User: The target is the putative metal-dependent hydrolase YfiT from Deinococci: MDPYLARIIALLGKDDPLASLAAMPRRLEELLPQIEPEKPYAPGKWSAREILCHLADTEMALGFRFRQILAQDNPTVQPFDQDAWAARYGGLPMELAYDAFRALRAWNLALLRGLSEGDLARSYYHPEREEWESLHLLVRFLAGHDLNHLGQLEVIASQSARG

The starting design is an 82-residue minibinder: MLEELVKELLEIGKEKSSDGKEQVRAMYDASAELAEKFGLSAYDGEKAAMMAAIEVLESDEFKDQRKEIDEVMDEFFYGDKE

Backbone model:
């Protein structure tokens, strides 16, 4: 398994991935008022606004990927270059990114909750990782991906708090 | 207990190496297991490791290593492609 993929999935631990995915919009809603949008989690890293834009884009991209995997036998998915996408985030407002994320998450959860074990066992080829992966693995990855970026946002919030 | 976890990770880094990037790597490597000993999640461990890494990154002691430390932090929190 790819080391990055393994590390992200480990953040979820034994938690139910659908429950974790469902909780994320409320976690963000509670956290975002505490955050300066242009503050990065560390020097030279993404700002909170860029992280939210990335969460919305990932939800859109993986939402398409879920549907591709369900509609085609053994597809090759298209990876995306998150830095190249983030180069376009200038001027995109954090609240709009959150609204997009929330709506797309709700739509994707409606799909995922109806899936059978056979659906979740469907496989796809990831050309950048050069591996065959399951839809079940992808769903767990998205949940861990939430937690990875939530951690960055919580660090930003703690640095933004006045003592 | 998150503050105590951060302090302990910083000590683990110092015990492992005098090199800033190696301290940060050691802290991330230890984070999940140490968090468990504190009754905390792997997620809390990663957050504490990030906070500890930021302290190392911003220290005067390692100001000449900031690029290398930044690259190690990227390795743990940032994939090339999704």
């Amino acid at each position: 398994m790819d080391p990055y993929l393994a590390r992200i999935i480990a953040l979820l631990g034994k938690d139910d991935p659908l429950a974790s995915l469902a909780a994320m919009p409320r976690r963000l809603e509670e956290l975002l008022p505490q955050i300066e949008p242009e503050k990065p989690y560390a020097p030279g890293k993404w700002s909170a606004r860029e992280i939210l834009c990335h969460l919305a884009d990932t939800e859109m991209a993986l939402g398409f990927r879920f549907r591709q995997i369900l509609a085609q036998d053994n597809p090759t998915v298209q990876p995306f270059d998150q830095d190249a996408w983030a180069a376009r985030y200038g001027g995109l407002p954090m609240e709009l990114a959150y609204d997009a994320f929330r709506a797309l998450r709700a739509w994707n959860l409606a799909l995922l909750r109806g899936l059978s074990e056979g659906d979740l066992a469907r496989s796809y080829y990831h050309p950048e990782r050069e591996e065959w992966e399951s839809l079940h693995l992808l769903v767990r990855f998205l949940a861990g991906h939430d937690l990875n970026h939530l951690g960055q946002l919580e660090v930003i919030a703690s640095q933004s708090a006045r003592g | 207990m998150l503050e105590e976890l951060v302090k302990e990770l910083l000590e683990i880094g110092k015990e492992k190496s005098s090199d800033g990037k190696e301290q940060v790597r050691a802290m991330y490597d230890a984070s999940a297991e140490l968090a468990e000993k504190f009754g905390l999640s792997a997620y809390d461990g990663e957050k504490a490791a990030m906070m500890a890494a930021i302290e190392v990154l911003e220290s005067d002691e390692f100001k000449d290593q900031r690029k290398e430390i930044d690259e190690v932090m990227d390795e743990f929190f940032y994939g090339d492609k999704e």

Where do they meet?

Model: The binder's third helix lies against target Leu11 and the helical stretch from Leu147 to Val155, and reaches the target loop at Ala42 and Pro43. Its fourth helix meets target Lys45 and Arg7, while its tail extends toward target Phe80, Gln82 and His126. These structures are models, so every effect on binding is a prediction rather than a measurement.

User: What does F76L do?

Model: It is predicted to diminish binding. Binder Phe76, in helix 4, has a backbone hydrogen bond with target Arg7, and with leucine the binder cannot be placed reliably. A backbone bond needs no ring, so the ring may matter indirectly, perhaps by positioning the helix.

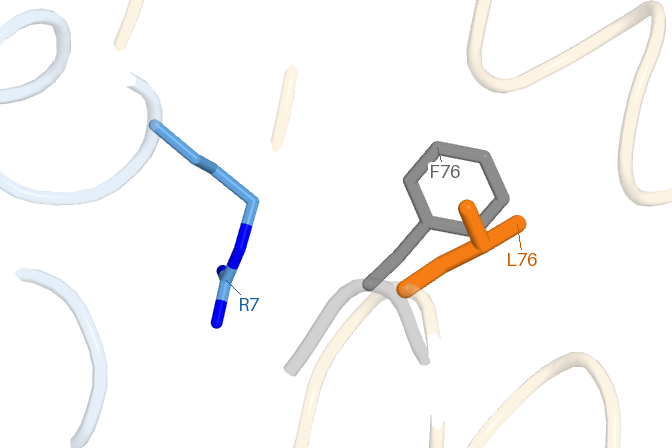
F76L beside target Arg7, with the old side chain in gray, the new one in orange and target residues in blue. Only one of the repeated predictions is pictured each time, with dashes for its possible hydrogen bonds; the discussion ignores those that don't recur across predictions.

User: And F76W?

Model: This mutation is predicted to be harmless, with no clear gain. Tryptophan keeps the backbone bond and rests against target Arg7. Elsewhere, binder Met73 meets target Lys45, while binder Glu82 loses its hydrogen bond to target Tyr4. Another aromatic seems acceptable in this setting, but the working design keeps Phe76.

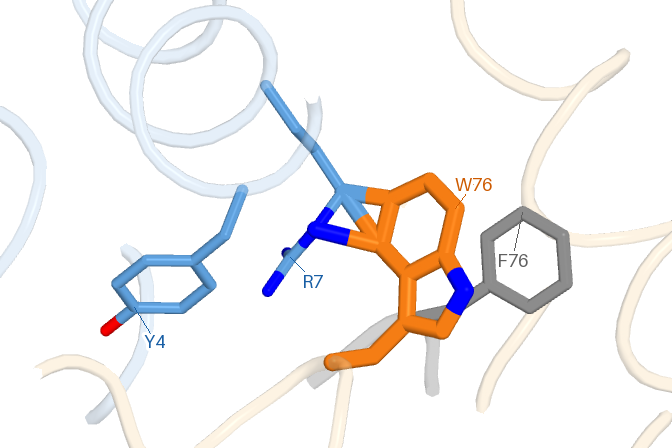
F76W with target Tyr4 and Arg7.

User: What about A42V together with I54M?

Model: The pair is predicted to bind worse. In binder helix 3, Ala42 only grazes target Ala10 and Leu11, while Ile54 sits against the target's own Ala42. The variant has no dependable docked arrangement. Either new shape might fit poorly, but their effects cannot be separated.

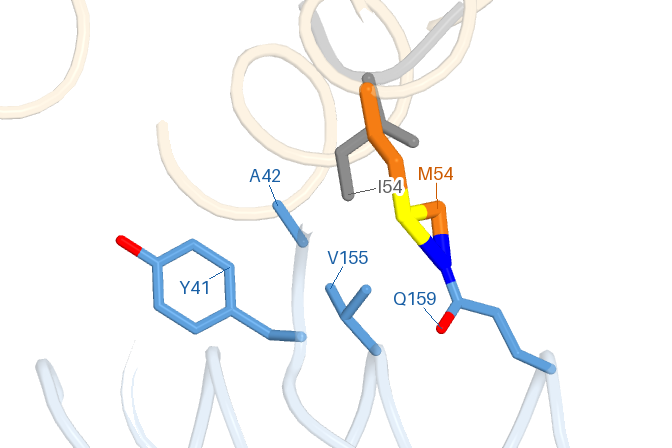
I54M with target Tyr41, Ala42, Val155 and Gln159.

User: How does Y43M fare?

Model: It is predicted to be harmful. Binder Tyr43, in helix 3, lies against target Leu147, Leu150 and Gly151, and hydrogen bonds to Glu154 and the Gly151 backbone. With methionine, the modeled complex becomes uncertain. Methionine is hydrophobic but lacks the flat ring and hydroxyl that probably suit this helical surface.

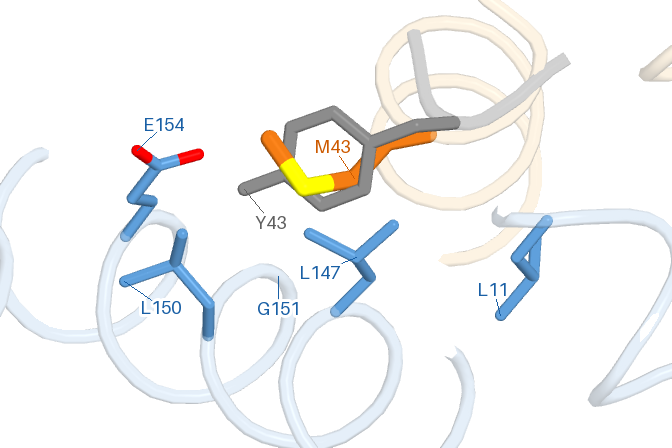
Y43M with target Leu147, Leu150, Gly151 and Glu154.

User: What happens with D74W?

Model: This variant is predicted to bind far worse. Binder Asp74, in helix 4, forms a salt bridge with target Lys45. Tryptophan removes the charge and adds bulk, either of which could explain why no convincing complex emerges.

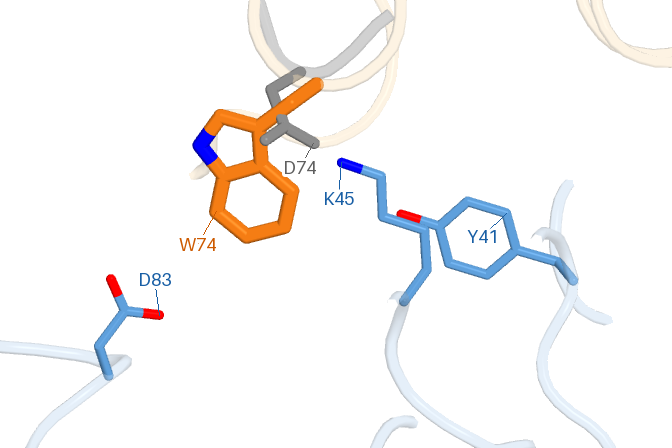
D74W with target Tyr41, Lys45 and Asp83.

User: And D80P, in the tail?

Model: Predicted binding stays about the same. Binder Asp80 only brushes target Gln82. Proline gains contact with target Tyr4, while binder Glu82 loses its hydrogen bond to that tyrosine. The two effects may cancel, and Asp80 stays.

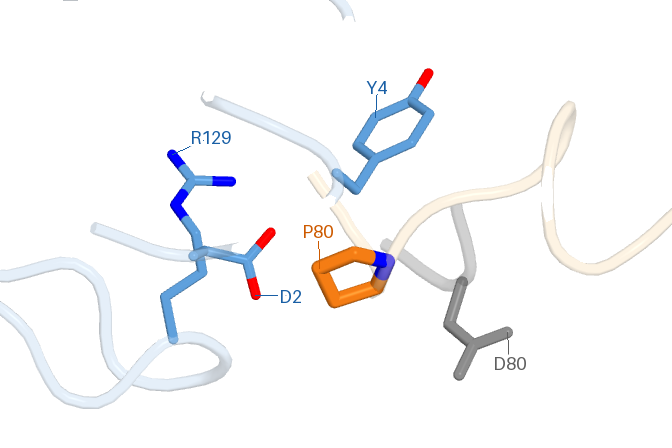
D80P with target Asp2, Tyr4 and Arg129.

User: What does D74S do?

Model: It is predicted to diminish binding. Serine cannot supply the salt bridge to target Lys45, and the binder's placement is again doubtful. Since small and large neutral replacements both lose ground, the charge probably matters, with tryptophan's bulk an added cost.

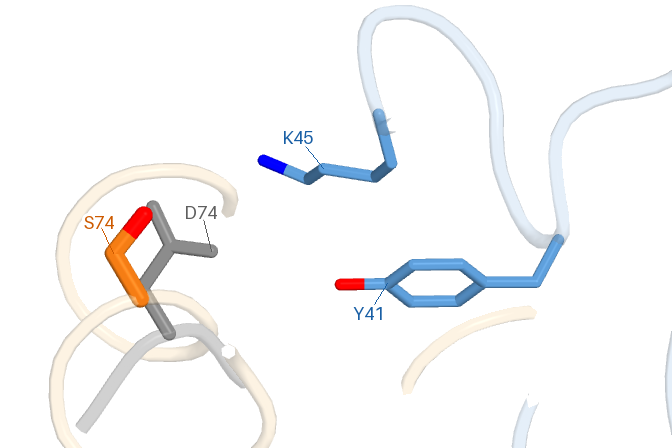
D74S with target Tyr41 and Lys45.

User: How about E46H?

Model: E46H is predicted to boost binding, and it enters the working design. Binder Glu46, in helix 3, touches target Leu11 and forms a salt bridge with Arg7. Histidine gives up the bridge, keeps the Leu11 contact and hydrogen bonds to target Asn148. A compact polar ring may suit a spot between a hydrophobic side chain and an amide. Binder Tyr28 also gains contact with target Arg7, and binder Phe77 a backbone hydrogen bond with target Gln152, though the tail's bond to target Tyr4 goes.

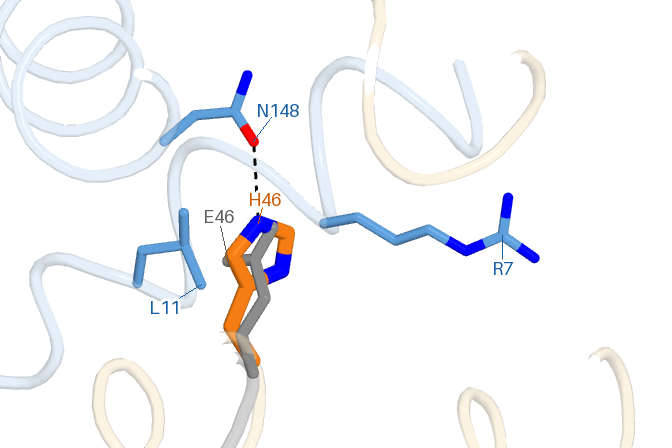
E46H with target Arg7, Leu11 and Asn148.

User: What is the effect of I54F?

Model: It is predicted to be very harmful. Binder Ile54 rests against target Ala42, and phenylalanine leaves no trustworthy model of the complex. The space may be too tight for a rigid ring. A preference for isoleucine's shape would also fit the earlier variant containing I54M.

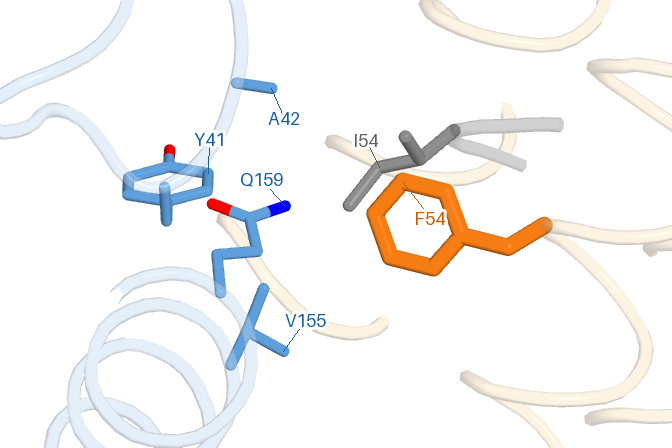
I54F with target Tyr41, Ala42, Val155 and Gln159.

User: And Y28Q, in helix 2?

Model: The mutation is predicted to be harmless. Binder Tyr28 leans on target Arg7, whereas glutamine makes no lasting contact with the target, which suggests the ring's contact contributes little. With nothing gained, the working design keeps Tyr28.

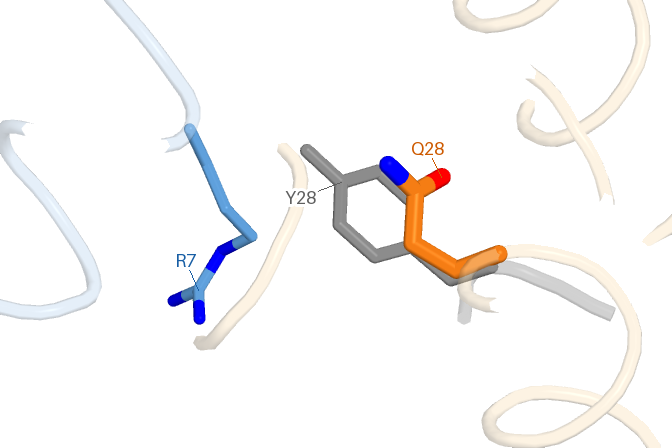
Y28Q with target Arg7.

User: What about Y28D?

Model: With aspartate, the design is predicted to bind worse. Despite its opposite charge, it scarcely reaches target Arg7. The tail's contacts also shift: binder Asp80 picks up target Tyr4, His54 and Gln82, while binder Tyr78 loses packing against target Gln82 and Asp83. Because glutamine is tolerated, ring loss alone is an unlikely cause; aspartate's charge or low helix propensity may be responsible.

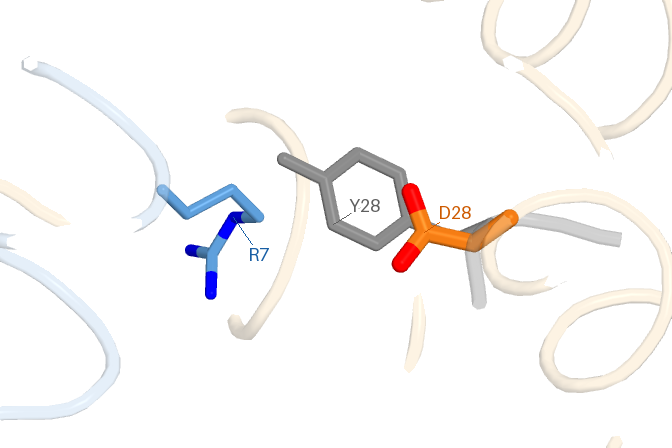
Y28D with target Arg7.

User: What does E82N do at the binder's C terminus?

Model: It is predicted to be helpful and is carried forward. Binder Glu82 touches target Phe80 and Phe141, hydrogen bonds to His145, and has backbone bonds with Arg65 and His126. Asparagine retains the Phe80 and Arg65 contacts and trades the others for a hydrogen bond to target Gln82. A shorter, neutral amide may fit more comfortably, though the contacts alone do not explain the gain.

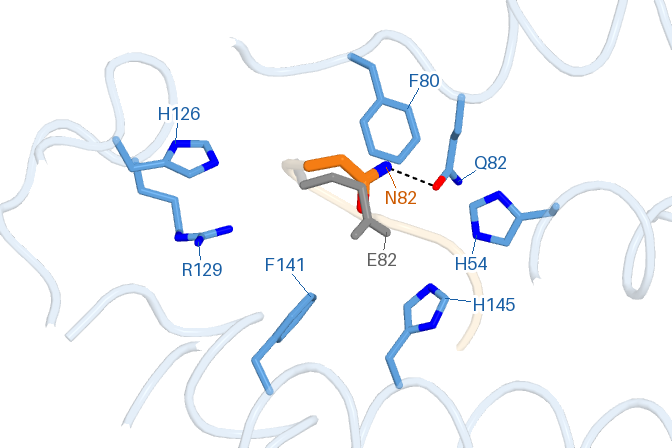
E82N with target Phe80, Gln82, His126, Phe141 and His145.

User: How does Y78D fare?

Model: This variant is predicted to bind better and becomes the working design. Binder Tyr78, in the tail, lies against target Trp46, Gln82 and Asp83, with hydrogen bonds to the latter two. Aspartate instead hydrogen bonds to target Tyr41 and Gln152 and forms a salt bridge with Lys45. These donors plausibly suit a small carboxylate. Binder Ile54 also shifts its contact from target Ala42 to Tyr41, and binder Met50 leaves target Gly151.

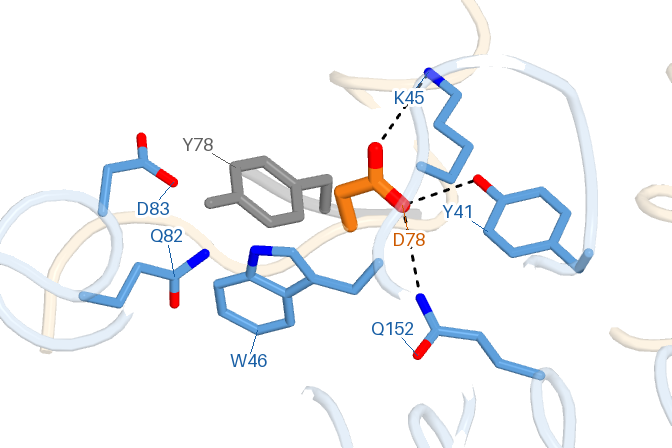
Y78D with target Tyr41, Lys45, Trp46, Gln82, Asp83 and Gln152.

User: And M50L?

Model: No real change in binding is predicted. At this helix 3 position, both side chains touch target Tyr41, Gln152 and Val155, so a similarly sized hydrophobic residue appears sufficient. Binder Asp78 loses its salt bridge to target Lys45 without an evident net cost. Met50 stays.

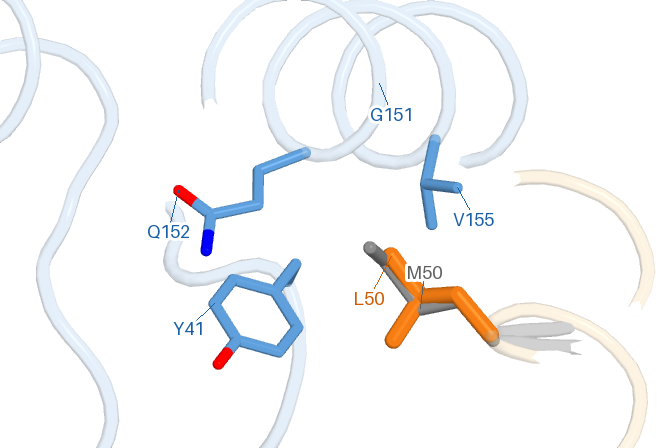
M50L with target Tyr41, Gly151, Gln152 and Val155.

User: What happens when Y28V and D70S come together?

Model: Together they are predicted to boost binding, and both are kept. Binder Val28 has only a glancing contact with target Arg7, where tyrosine rests against it. In helix 4, Ser70 replaces aspartate's salt bridge to target Lys45 with side-chain and backbone hydrogen bonds. Binder Ile54 regains target Ala42, and binder Leu57 and Glu58 meet target Pro43, while binder Met50 loses target Val155 and binder Asp78 its salt bridge. The binder may settle closer to this target loop, but neither mutation can be credited alone.

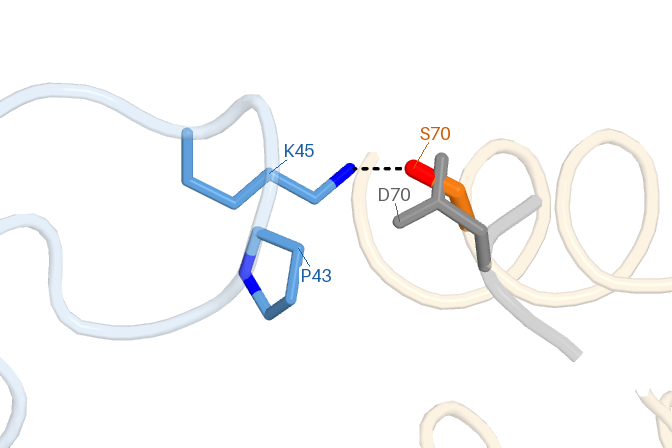
D70S with target Pro43 and Lys45.

User: What does F76W do in this working design?

Model: Here it is predicted to be harmful. Binder Phe76 now both touches target Arg7 and has a backbone hydrogen bond with it; tryptophan keeps the touch but loses the bond. Binder Met50 gains target Gly151, but binder Asp80 approaches the like-charged target Asp83. The same mutation is neutral in the starting design, so the intervening changes may leave less room for a larger ring.

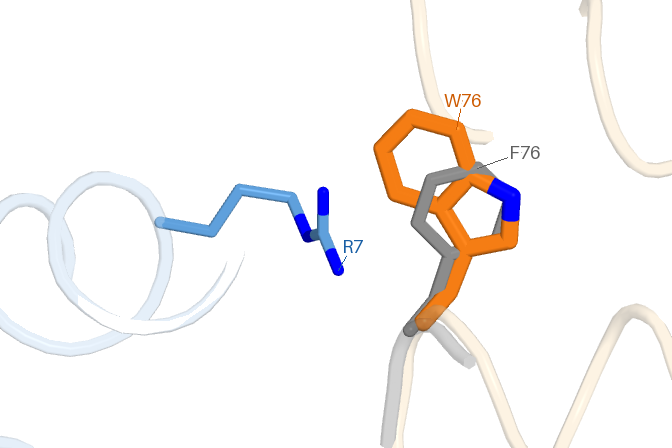
F76W with target Arg7.

User: And M50W?

Model: It is predicted to diminish binding sharply. Tryptophan keeps methionine's contacts with target Tyr41 and Gln152 and adds Val155, but binder Ile54 loses target Tyr41. Given that leucine is tolerated, the large ring may wedge the surfaces apart.

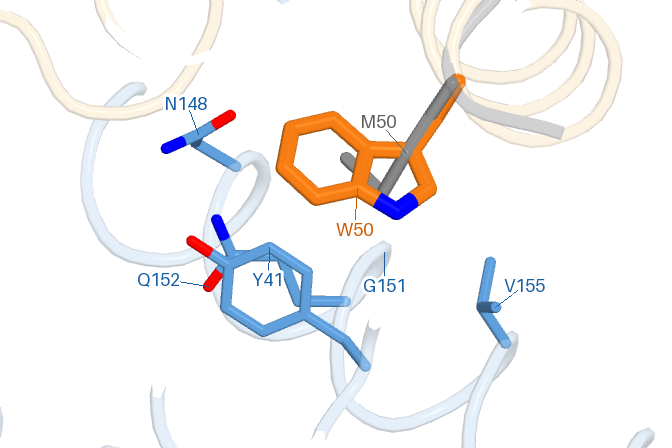
M50W with target Tyr41, Asn148, Gly151, Gln152 and Val155.

User: Which design comes out best overall?

Model: The one carrying Y28V, E46H, D70S, Y78D and E82N, which is predicted to bind far better than the start and has a confidently modeled interface: MLEELVKELLEIGKEKSSDGKEQVRAMVDASAELAEKFGLSAYDGHKAAMMAAIEVLESDEFKDQRKEISEVMDEFFDGDKN

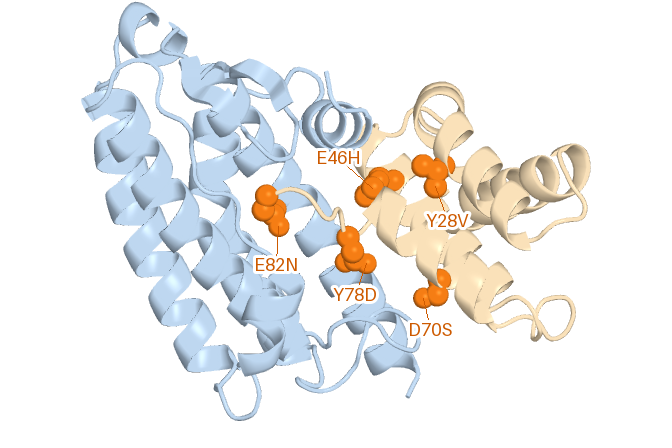
The whole final complex, with the target in pale blue, the binder in pale orange and side chains that differ from the start as orange spheres.

User: What does this target want from a binder?

Model: Along binder helix 3, the predictions favor a ring with a hydroxyl at 43, facing target Leu147 to Glu154, and histidine at 46, between target Leu11 and Asn148. They favor medium-sized hydrophobic residues near target Tyr41: methionine or leucine at 50 and isoleucine at 54. Binder Lys47 pairs with target Glu154, though no variant tests it.

In helix 4, they favor aspartate at 74 for target Lys45 and phenylalanine at 76 beside target Arg7. Serine at 70 is supported only alongside valine at 28. In the tail, they favor short polar side chains: aspartate at 78 for target Tyr41 and Gln152, and asparagine at 82 for target Phe80 and Gln82.

The predictions argue against large aromatics at binder positions 50 and 54, methionine at 43, loss of the charge at 74, leucine or tryptophan at 76, and aspartate at 28.